An antibody Fv against a DUF2188 domain-containing protein

The surface covered by the starting antibody was mostly loop, flanked by short pieces of strand, on a DUF2188 domain-containing protein from Halodesulfovibrio. All structures and binding outcomes described here were predicted computationally, and none was measured.

Target: MQYHIHIKKMASGDYEVHKENCEWCPPQDQLLPVGEFPTAEEALKSAKKQFPEANGCHHCLPDHYKLR

Starting design: VH: QVQLPESGPRLVKPSETLSLTCSVSGESIKTDDYLWTWIRQHPGKGLEWIGNIDYMGFTNYSPSLKTRLTISIDTSKNQFYLRLNSATAADTAVYYCARSHIPDMDDPNSPGGTDVWGQGTTVTVSS VL: DIVMTQSPLSLPVTPGEPASISCRSSQSLLQGNGRNYLDWYLQKPGQSPQLLIYLASKRASGVPDRFSGSGSGTYFTLKISRVEAEDVGVYYCMQYLRIPRTFGQGTKVEIK

Structure prediction before any mutation:
Amino acid sequence: MQYHIHIKKMASGDYEVHKENCEWCPPQDQLLPVGEFPTAEEALKSAKKQFPEANGCHHCLPDHYKLR
Amino acid sequence: QVQLPESGPRLVKPSETLSLTCSVSGESIKTDDYLWTWIRQHPGKGLEWIGNIDYMGFTNYSPSLKTRLTISIDTSKNQFYLRLNSATAADTAVYYCARSHIPDMDDPNSPGGTDVWGQGTTVTVSS
Amino acid sequence: DIVMTQSPLSLPVTPGEPASISCRSSQSLLQGNGRNYLDWYLQKPGQSPQLLIYLASKRASGVPDRFSGSGSGTYFTLKISRVEAEDVGVYYCMQYLRIPRTFGQGTKVEIK
Repeated sequence: MQYHIHIKKMASGDYEVHKENCEWCPPQDQLLPVGEFPTAEEALKSAKKQFPEANGCHHCLPDHYKLR
Repeated sequence: QVQLPESGPRLVKPSETLSLTCSVSGESIKTDDYLWTWIRQHPGKGLEWIGNIDYMGFTNYSPSLKTRLTISIDTSKNQFYLRLNSATAADTAVYYCARSHIPDMDDPNSPGGTDVWGQGTTVTVSS
Repeated sequence: DIVMTQSPLSLPVTPGEPASISCRSSQSLLQGNGRNYLDWYLQKPGQSPQLLIYLASKRASGVPDRFSGSGSGTYFTLKISRVEAEDVGVYYCMQYLRIPRTFGQGTKVEIK
């Protein structure tokens, strides 16, 4: 499963991570690839290496979304 | 007043590299609010998006130009650049640099669009 | 690529008349957040393009309220309630949901 991170920080201070084909995804040229991972947990761990404030999209990654 | 003047040679010989500079004045280019954008317009034709770059150096390229295209940014000079290798007559156009918003996805009142454009510079590729 | 098709390509108008330009995309520009990633631009004779409408319906700063955008998904409309002489030029829609960003062919608006 391919994952992407939106390059603009949300008002909460988080960078939002999306699954490939998320219906709530921002425009394609505002997305940075995180990579392919078998699980969302591994994808978020990888994204946090560059973006410690990475958070799951509450629509496509509800189990990894933390309200701030 | 934000301004985005383009500069570079007006005449390029076939097979040479087309190189342009966009000098941003009136604001810092070092911000996550924008994609810094190149757009061109062929003679008597419409607009064509070339690509963009953010302040971190992340680029997106038109697939039709990608193999010849490099966009780069220098935040210390407040400039971003276009290089198009192996120029042909098909690259003859007016070239614009522009500022495209990255809207805040959780603010319905966030500004958007490509709201500042340079004056354009004509580049002719001819022997 | 998402193909953007404008109609009409040429639009002669009399000052004070309304004008309407349509733009159709080959794929939906609507996302789950309710946003349509479509802009409208005007290029006046001899000038650079200028933003009129972003996100299908929002007027850019300084754009008169006689300009309005509407539509969703694959069909969008720009309306000018009363055309003024300064409104002449070529109007473009542009999608920016997917790479490459793509423009319509343009609609030339002229005073008749």

One part of this surface ran from H6 to A11 and the other from E23 to L32. Binder residues are marked VH or VL, and unmarked residues belong to the target. Numbering is sequential along each chain. Each round altered the best design so far, the incumbent, and was compared with it.

1. The first round combined VH L35A, VH F58Y and VL R98L. The leucine had rested against D29, the phenylalanine against I7, L31 and L32, and the arginine had only grazed Q28. The variant ranked far worse, and the starting design was kept. No reliable binding pose emerged, so the contacts could not show which substitution mattered.

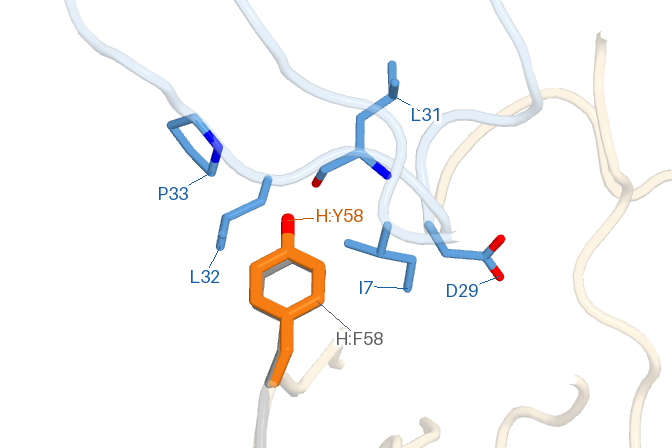
VH F58Y is overlaid on the starting pose near I7, L31 and L32, with the old side chain gray, the new one orange and target residues blue. Only one of the repeated predictions is pictured each time, with dashes for its possible hydrogen bonds; only those that persist from model to model count as bonds in the text.

2. VH D54F and VH D106T replaced two aspartates, the first lying against I7, the second against M10 and A11 with a hydrogen bond to the A11 backbone. The pair was predicted to be beneficial and became the incumbent. VH F54 packed against I7, while VH T106 kept only M10. Uncharged side chains probably suited these hydrophobic partners better, although neither substitution was tried alone.

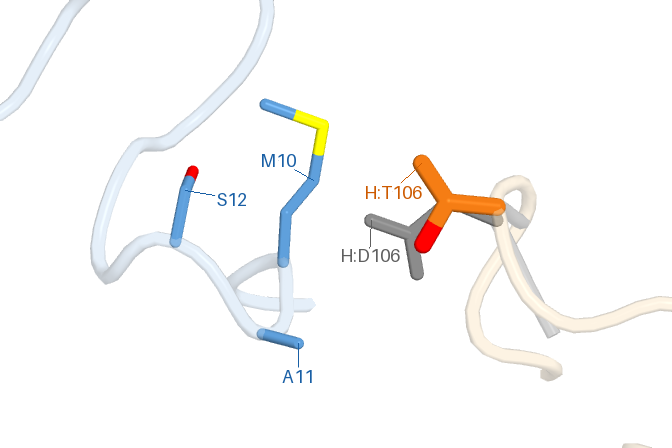
VH D106T is shown beside M10, A11 and S12.

3. Next came VH N52P, VH F58Y and VL R101Y. The asparagine had hydrogen-bonded to D29, the phenylalanine had covered L32, and the arginine had formed a salt bridge with D29. The calculation strongly disfavored the combination. Proline merely packed against D29, and VH Y58 stayed on L32. VL Y101 hydrogen-bonded to D29 and the nearby backbone but offered no positive charge, plausibly leaving the carboxylate poorly compensated. The VH D32 salt bridge to K8 also disappeared.

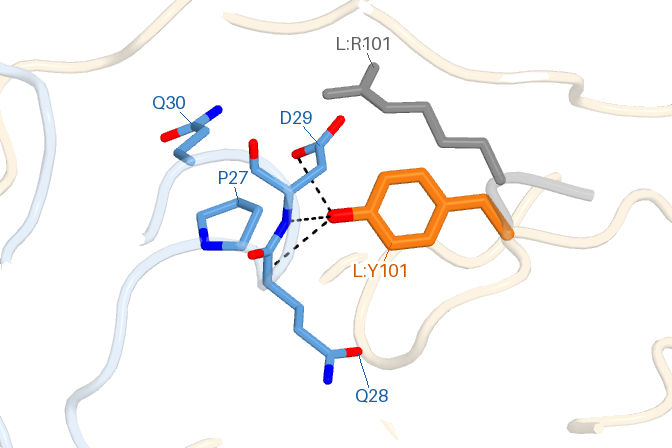
VL R101Y is shown with P27, Q28, D29 and Q30.

4. VL L97F altered a residue whose backbone bonded to that of Q28, and VL R101I replaced the salt-bridge partner of D29. This design ranked far worse. The backbone bond survived, but isoleucine scarcely reached D29, and other contacts with K8, E23 and P27 were lost. As in the previous round, removing the charge opposite D29 was a likely cause.

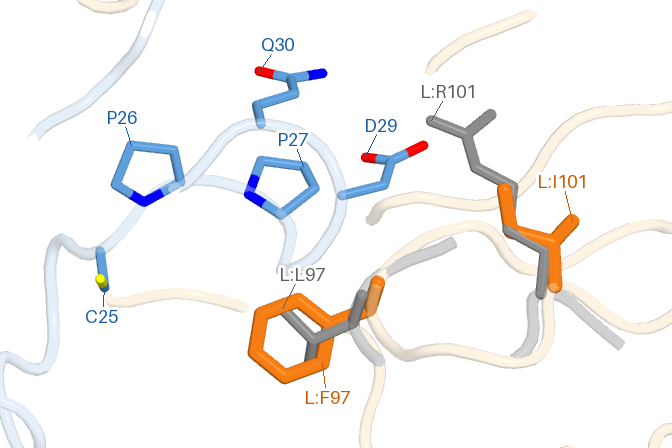
VL L97F and VL R101I appear beside the target loop from C25 to Q30.

5. This round joined VH I102Q, VL G32W and VL R98N. The isoleucine had contacted I7, K8 and Q30, the glycine had shared a backbone hydrogen bond with E23, and the arginine had brushed Q28. The set was predicted to be strongly deleterious. Glutamine kept the same neighbors, while tryptophan lay against E23 and W24 and bonded to the W24 and C25 backbone instead. A polar group beside I7, or a bulky ring in place of glycine, may have disturbed the fit.

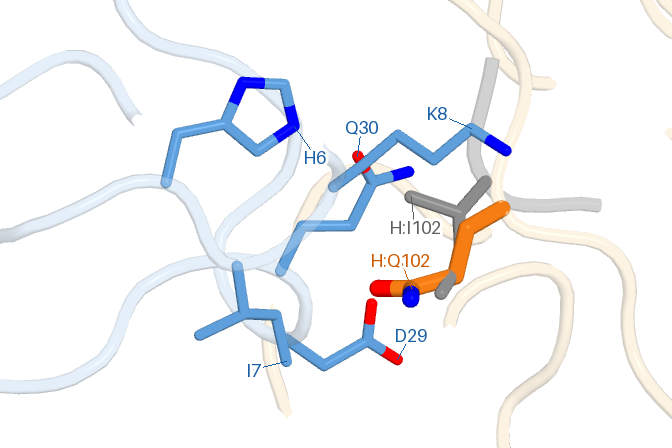
VH I102Q is shown among H6, I7, K8 and Q30.

6. VH F54L, VH H101A and VH D104S changed one residue packed against I7 and two with marginal contacts, the histidine near Q30 and the aspartate near K8, M10 and A11. The predicted effect was neutral, and the incumbent stood. Leucine still covered I7, suggesting that an aromatic ring was not essential there. Alanine and serine contributed little contact, and the VH D32 salt bridge was lost without an evident net cost.

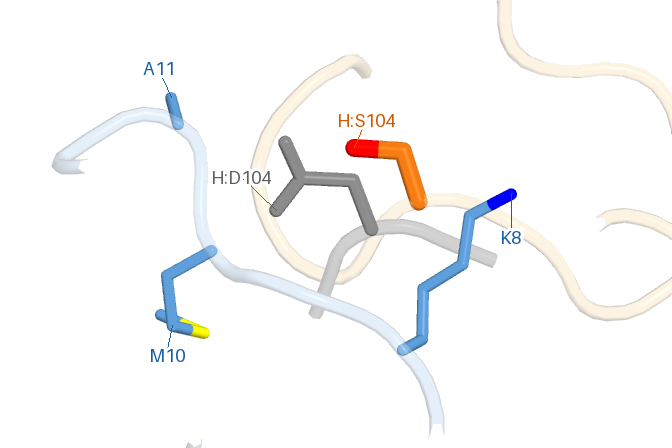
VH D104S is shown near K8, M10 and A11.

7. VH D32N removed a charge paired with K8, while VL Q31R replaced a glutamine bonded to the backbone of E23 and C25. The ranking hardly moved, and neither was retained. Asparagine packed against K8 and K9 and bonded to the K9 backbone. Arginine lay along E23 and bonded to the C22 backbone. These contacts may have offset those surrendered.

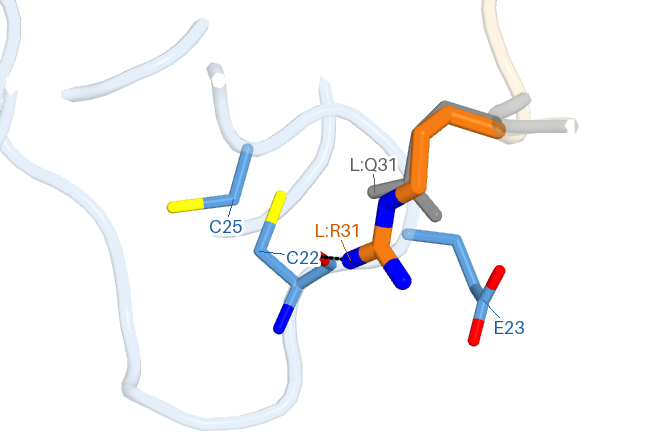
VL Q31R is shown with C22, E23 and C25.

8. VL Q31R returned alongside VH I102V and VL I99V. The glutamine had bonded to the E23 and C25 backbone, the VH isoleucine had touched I7, K8 and Q30, and the VL isoleucine had packed against Q28 and D29, with a backbone hydrogen bond to Q28. The calculation favored this design, and all three were carried forward. VH V102 contacted H6, I7 and Q30, VL V99 preserved its predecessor's contacts, and VL R31 bonded to the C22 and E23 backbone. VH L35 newly reached I7, and VH D104 reached M10. The smaller valines perhaps let the surfaces settle together, but the gain belonged to the set.

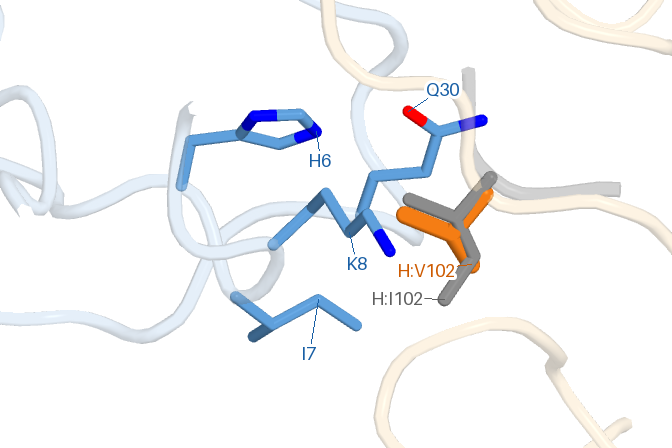
VH I102V is shown among H6, I7, K8 and Q30.

9. VH T106S, VL R31E and VL L97Q altered the residues contacting M10, the C22–E23 segment and the Q28 backbone, respectively. Together they were predicted to be neutral and were not adopted. Serine made little contact with M10, glutamate bonded to the C25 backbone, and glutamine preserved the Q28 bond. Tolerance of a charge reversal suggested that hydrogen bonding mattered more than charge at VL 31.

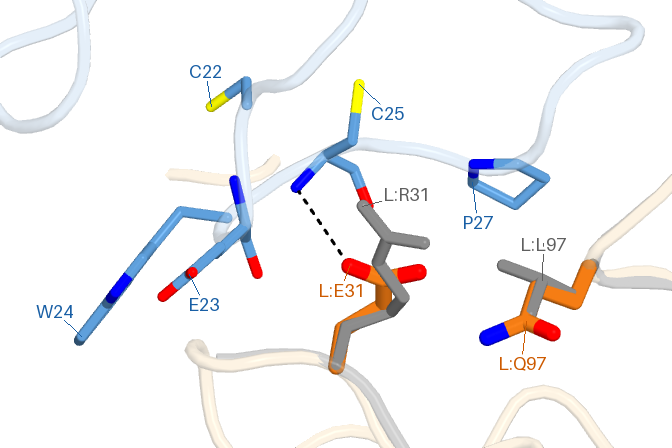
VL R31E and VL L97Q appear near C22, E23, W24, C25 and P27.

10. VL G32R and VL L97P changed two residues that made backbone-to-backbone hydrogen bonds, with E23 and Q28 respectively. The variant ranked about level with the incumbent, which remained. Both bonds persisted. The new arginine added a salt bridge to E23 and packed against W24, but VL R31 lost its C22 bond and E23 packing, so one arginine may simply have displaced the other.

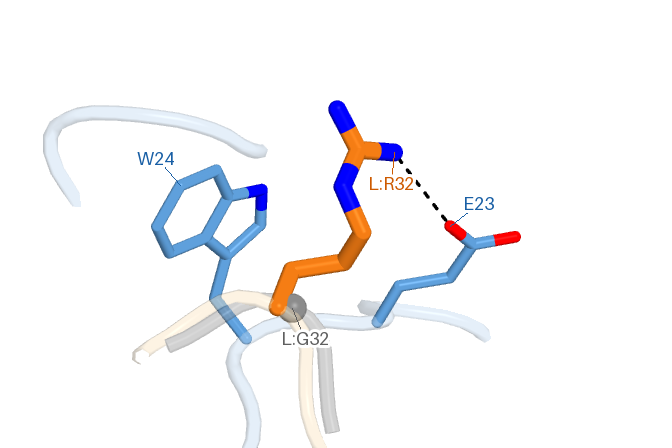
VL G32R is shown beside E23 and W24.

11. VH D32E lengthened the aspartate that paired with K8 and bonded to the K9 backbone, and VH L35V shortened the leucine lying against I7 and D29. The pair was predicted to be strongly deleterious. Glutamate kept the K9 bond and reached Y15 but no longer paired with K8, while valine only grazed I7. Losing both contacts together may have mattered, since the salt bridge had seemed dispensable in rounds 6 and 7.

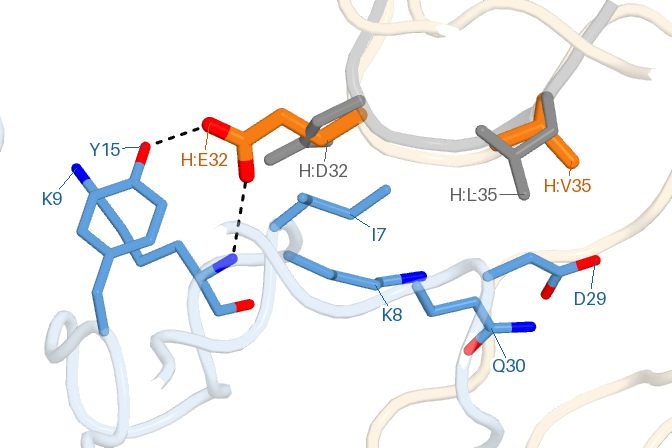
VH D32E and VH L35V are shown with I7, K8, K9, Y15 and D29.

12. VH F54L, at the I7 contact, was paired with VL R31V, at the hydrogen bonds to C22 and E23. The result ranked worse. Leucine maintained the I7 packing, whereas valine made only faint contact with E23 and C25. Because VH F54L had appeared in a neutral variant, the likelier cause was valine's lack of a hydrogen-bonding side chain.

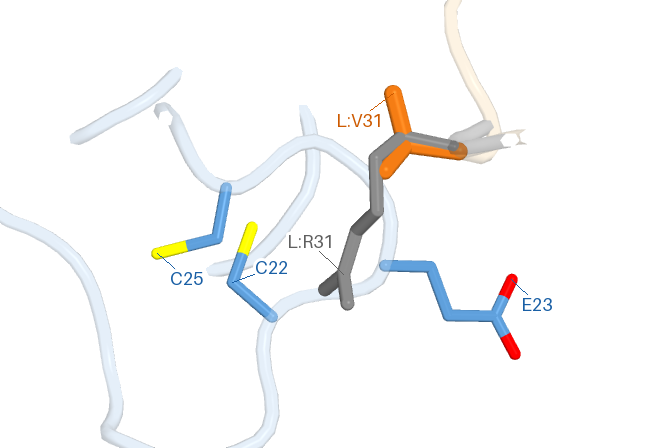
VL R31V is shown near C22, E23 and C25.

13. VH L35V was combined with VL G32S and VL N33Y. The original residues had packed against I7 and D29, bonded to the E23 backbone, and lain against W24, respectively. This variant was heavily disfavored by the calculation. Serine retained the E23 bond and tyrosine the W24 contact, but valine again barely reached I7. VH D32 lost its salt bridge and VH D104 its hold on M10 and A11, hinting at a wider disturbance on the VH side.

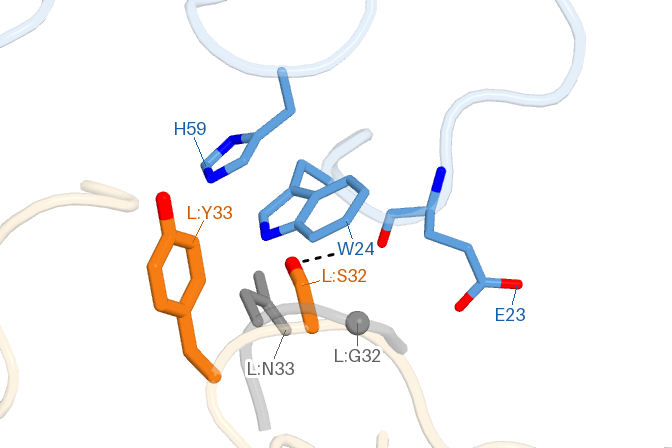
VL G32S and VL N33Y appear with E23, W24 and H59.

14. VL G32L replaced the glycine bonded to E23, and VL Y37T the tyrosine stacked against P27. The pair was predicted to be deleterious. Leucine kept the backbone bond and added packing against E23 and W24, but threonine fell almost out of reach of P27. Aromatic rings pack well against proline, so that loss was a plausible cause.

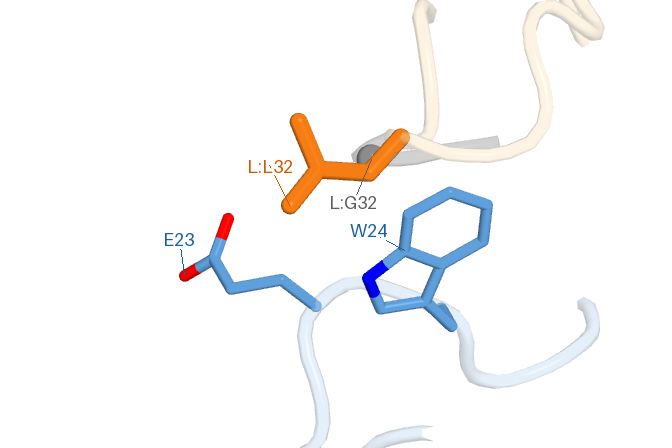
VL G32L is shown beside E23 and W24.

15. VH N52Q, VH D104N and VL Y37F altered a hydrogen-bond partner of D29, an aspartate touching M10 and the A11 backbone, and the ring against P27. The calculation disfavored the trio. Glutamine still bonded to D29 and phenylalanine still covered P27, but VH N104 relinquished the M10 packing and A11 bond. Contacts with H6, I7 and K8 also thinned, suggesting that even conservative substitutions could loosen the fit.

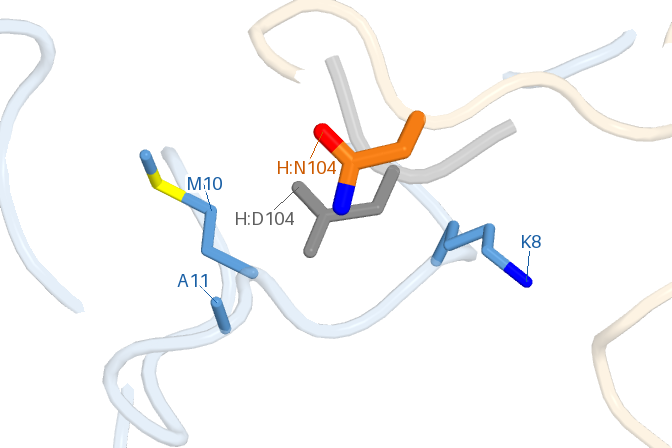
VH D104N is shown near K8, M10 and A11.

16. VH L35A and VH F58N reduced the side chains covering I7 and D29, and L32, respectively. The design ranked far below the incumbent. Alanine made no stable contact. Asparagine touched I7 and L32, but a small polar amide was probably a poor replacement for a phenyl ring on this hydrophobic patch.

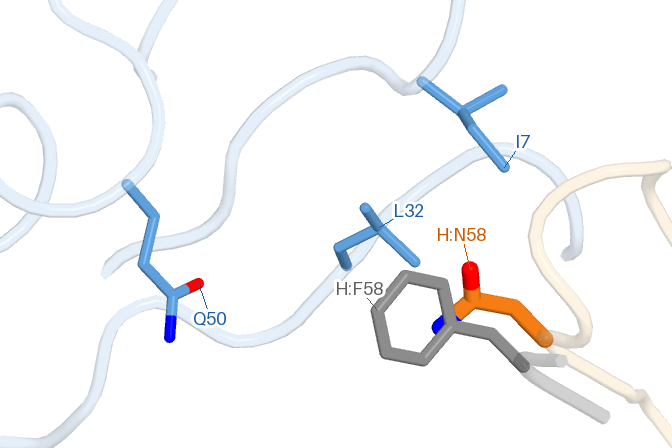
VH F58N is shown with I7, L32 and Q50.

17. VH L35A was tried with VH F54L and VH T106A, changing residues that had packed against I7 and D29, I7, and M10, respectively. The outcome was predicted to be neutral, leaving the incumbent in place. VH A35 lost steady contact, VH A106 hardly touched M10, and VH L54 stayed on I7. VH N52 engaged D29 more fully and VH M56 reached I7, perhaps compensating. VH L35 was thus dispensable in this setting, which pointed toward VH F58N as the main liability in round 16.

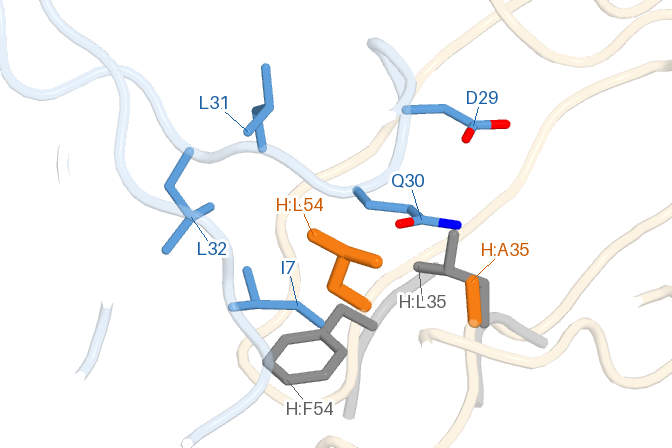
VH F54L and VH L35A are shown near I7, D29, Q30, L31 and L32.

The best design overall was that of round 8, carrying VH D54F, VH I102V, VH D106T, VL Q31R and VL I99V. It ranked better than the start, and its interface was predicted with confidence.

Final design: VH: QVQLPESGPRLVKPSETLSLTCSVSGESIKTDDYLWTWIRQHPGKGLEWIGNIFYMGFTNYSPSLKTRLTISIDTSKNQFYLRLNSATAADTAVYYCARSHVPDMTDPNSPGGTDVWGQGTTVTVSS VL: DIVMTQSPLSLPVTPGEPASISCRSSQSLLRGNGRNYLDWYLQKPGQSPQLLIYLASKRASGVPDRFSGSGSGTYFTLKISRVEAEDVGVYYCMQYLRVPRTFGQGTKVEIK

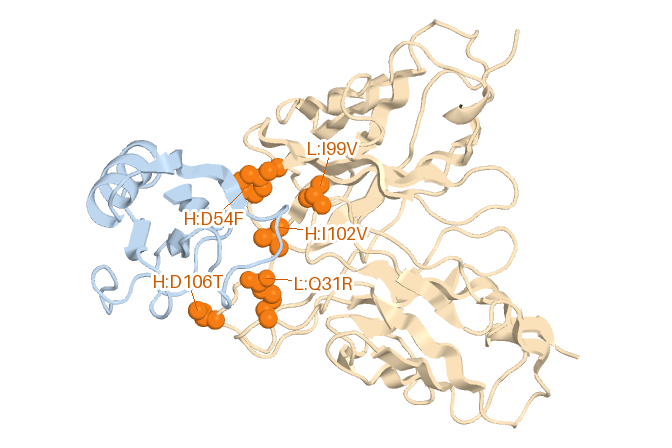
The final complex is shown with the target pale blue, the binder pale orange and the side chains that differ from the start as orange spheres.

The predictions favored a charged and polar setting for D29, supplied by VL R101, VH N52 and VH N60, next to hydrophobic cover for I7 and L32. That cover came from phenylalanine or leucine at VH 54, valine at VH 102 and phenylalanine at VH 58. Every variant that replaced VL R101 or VH F58, or put valine at VH 35, ranked far worse, though always with other substitutions present. The calculations also favored keeping VL Y37 against P27, a hydrogen-bonding side chain at VL 31, and a small uncharged residue such as threonine at VH 106 beside M10. VH D32 and VH D33 paired with K8, although asparagine was tolerated at VH 32 in one variant. VL 97 bonded through its backbone and accepted glutamine or proline, while added bulk at VL 32 brought more contacts but no predicted gain.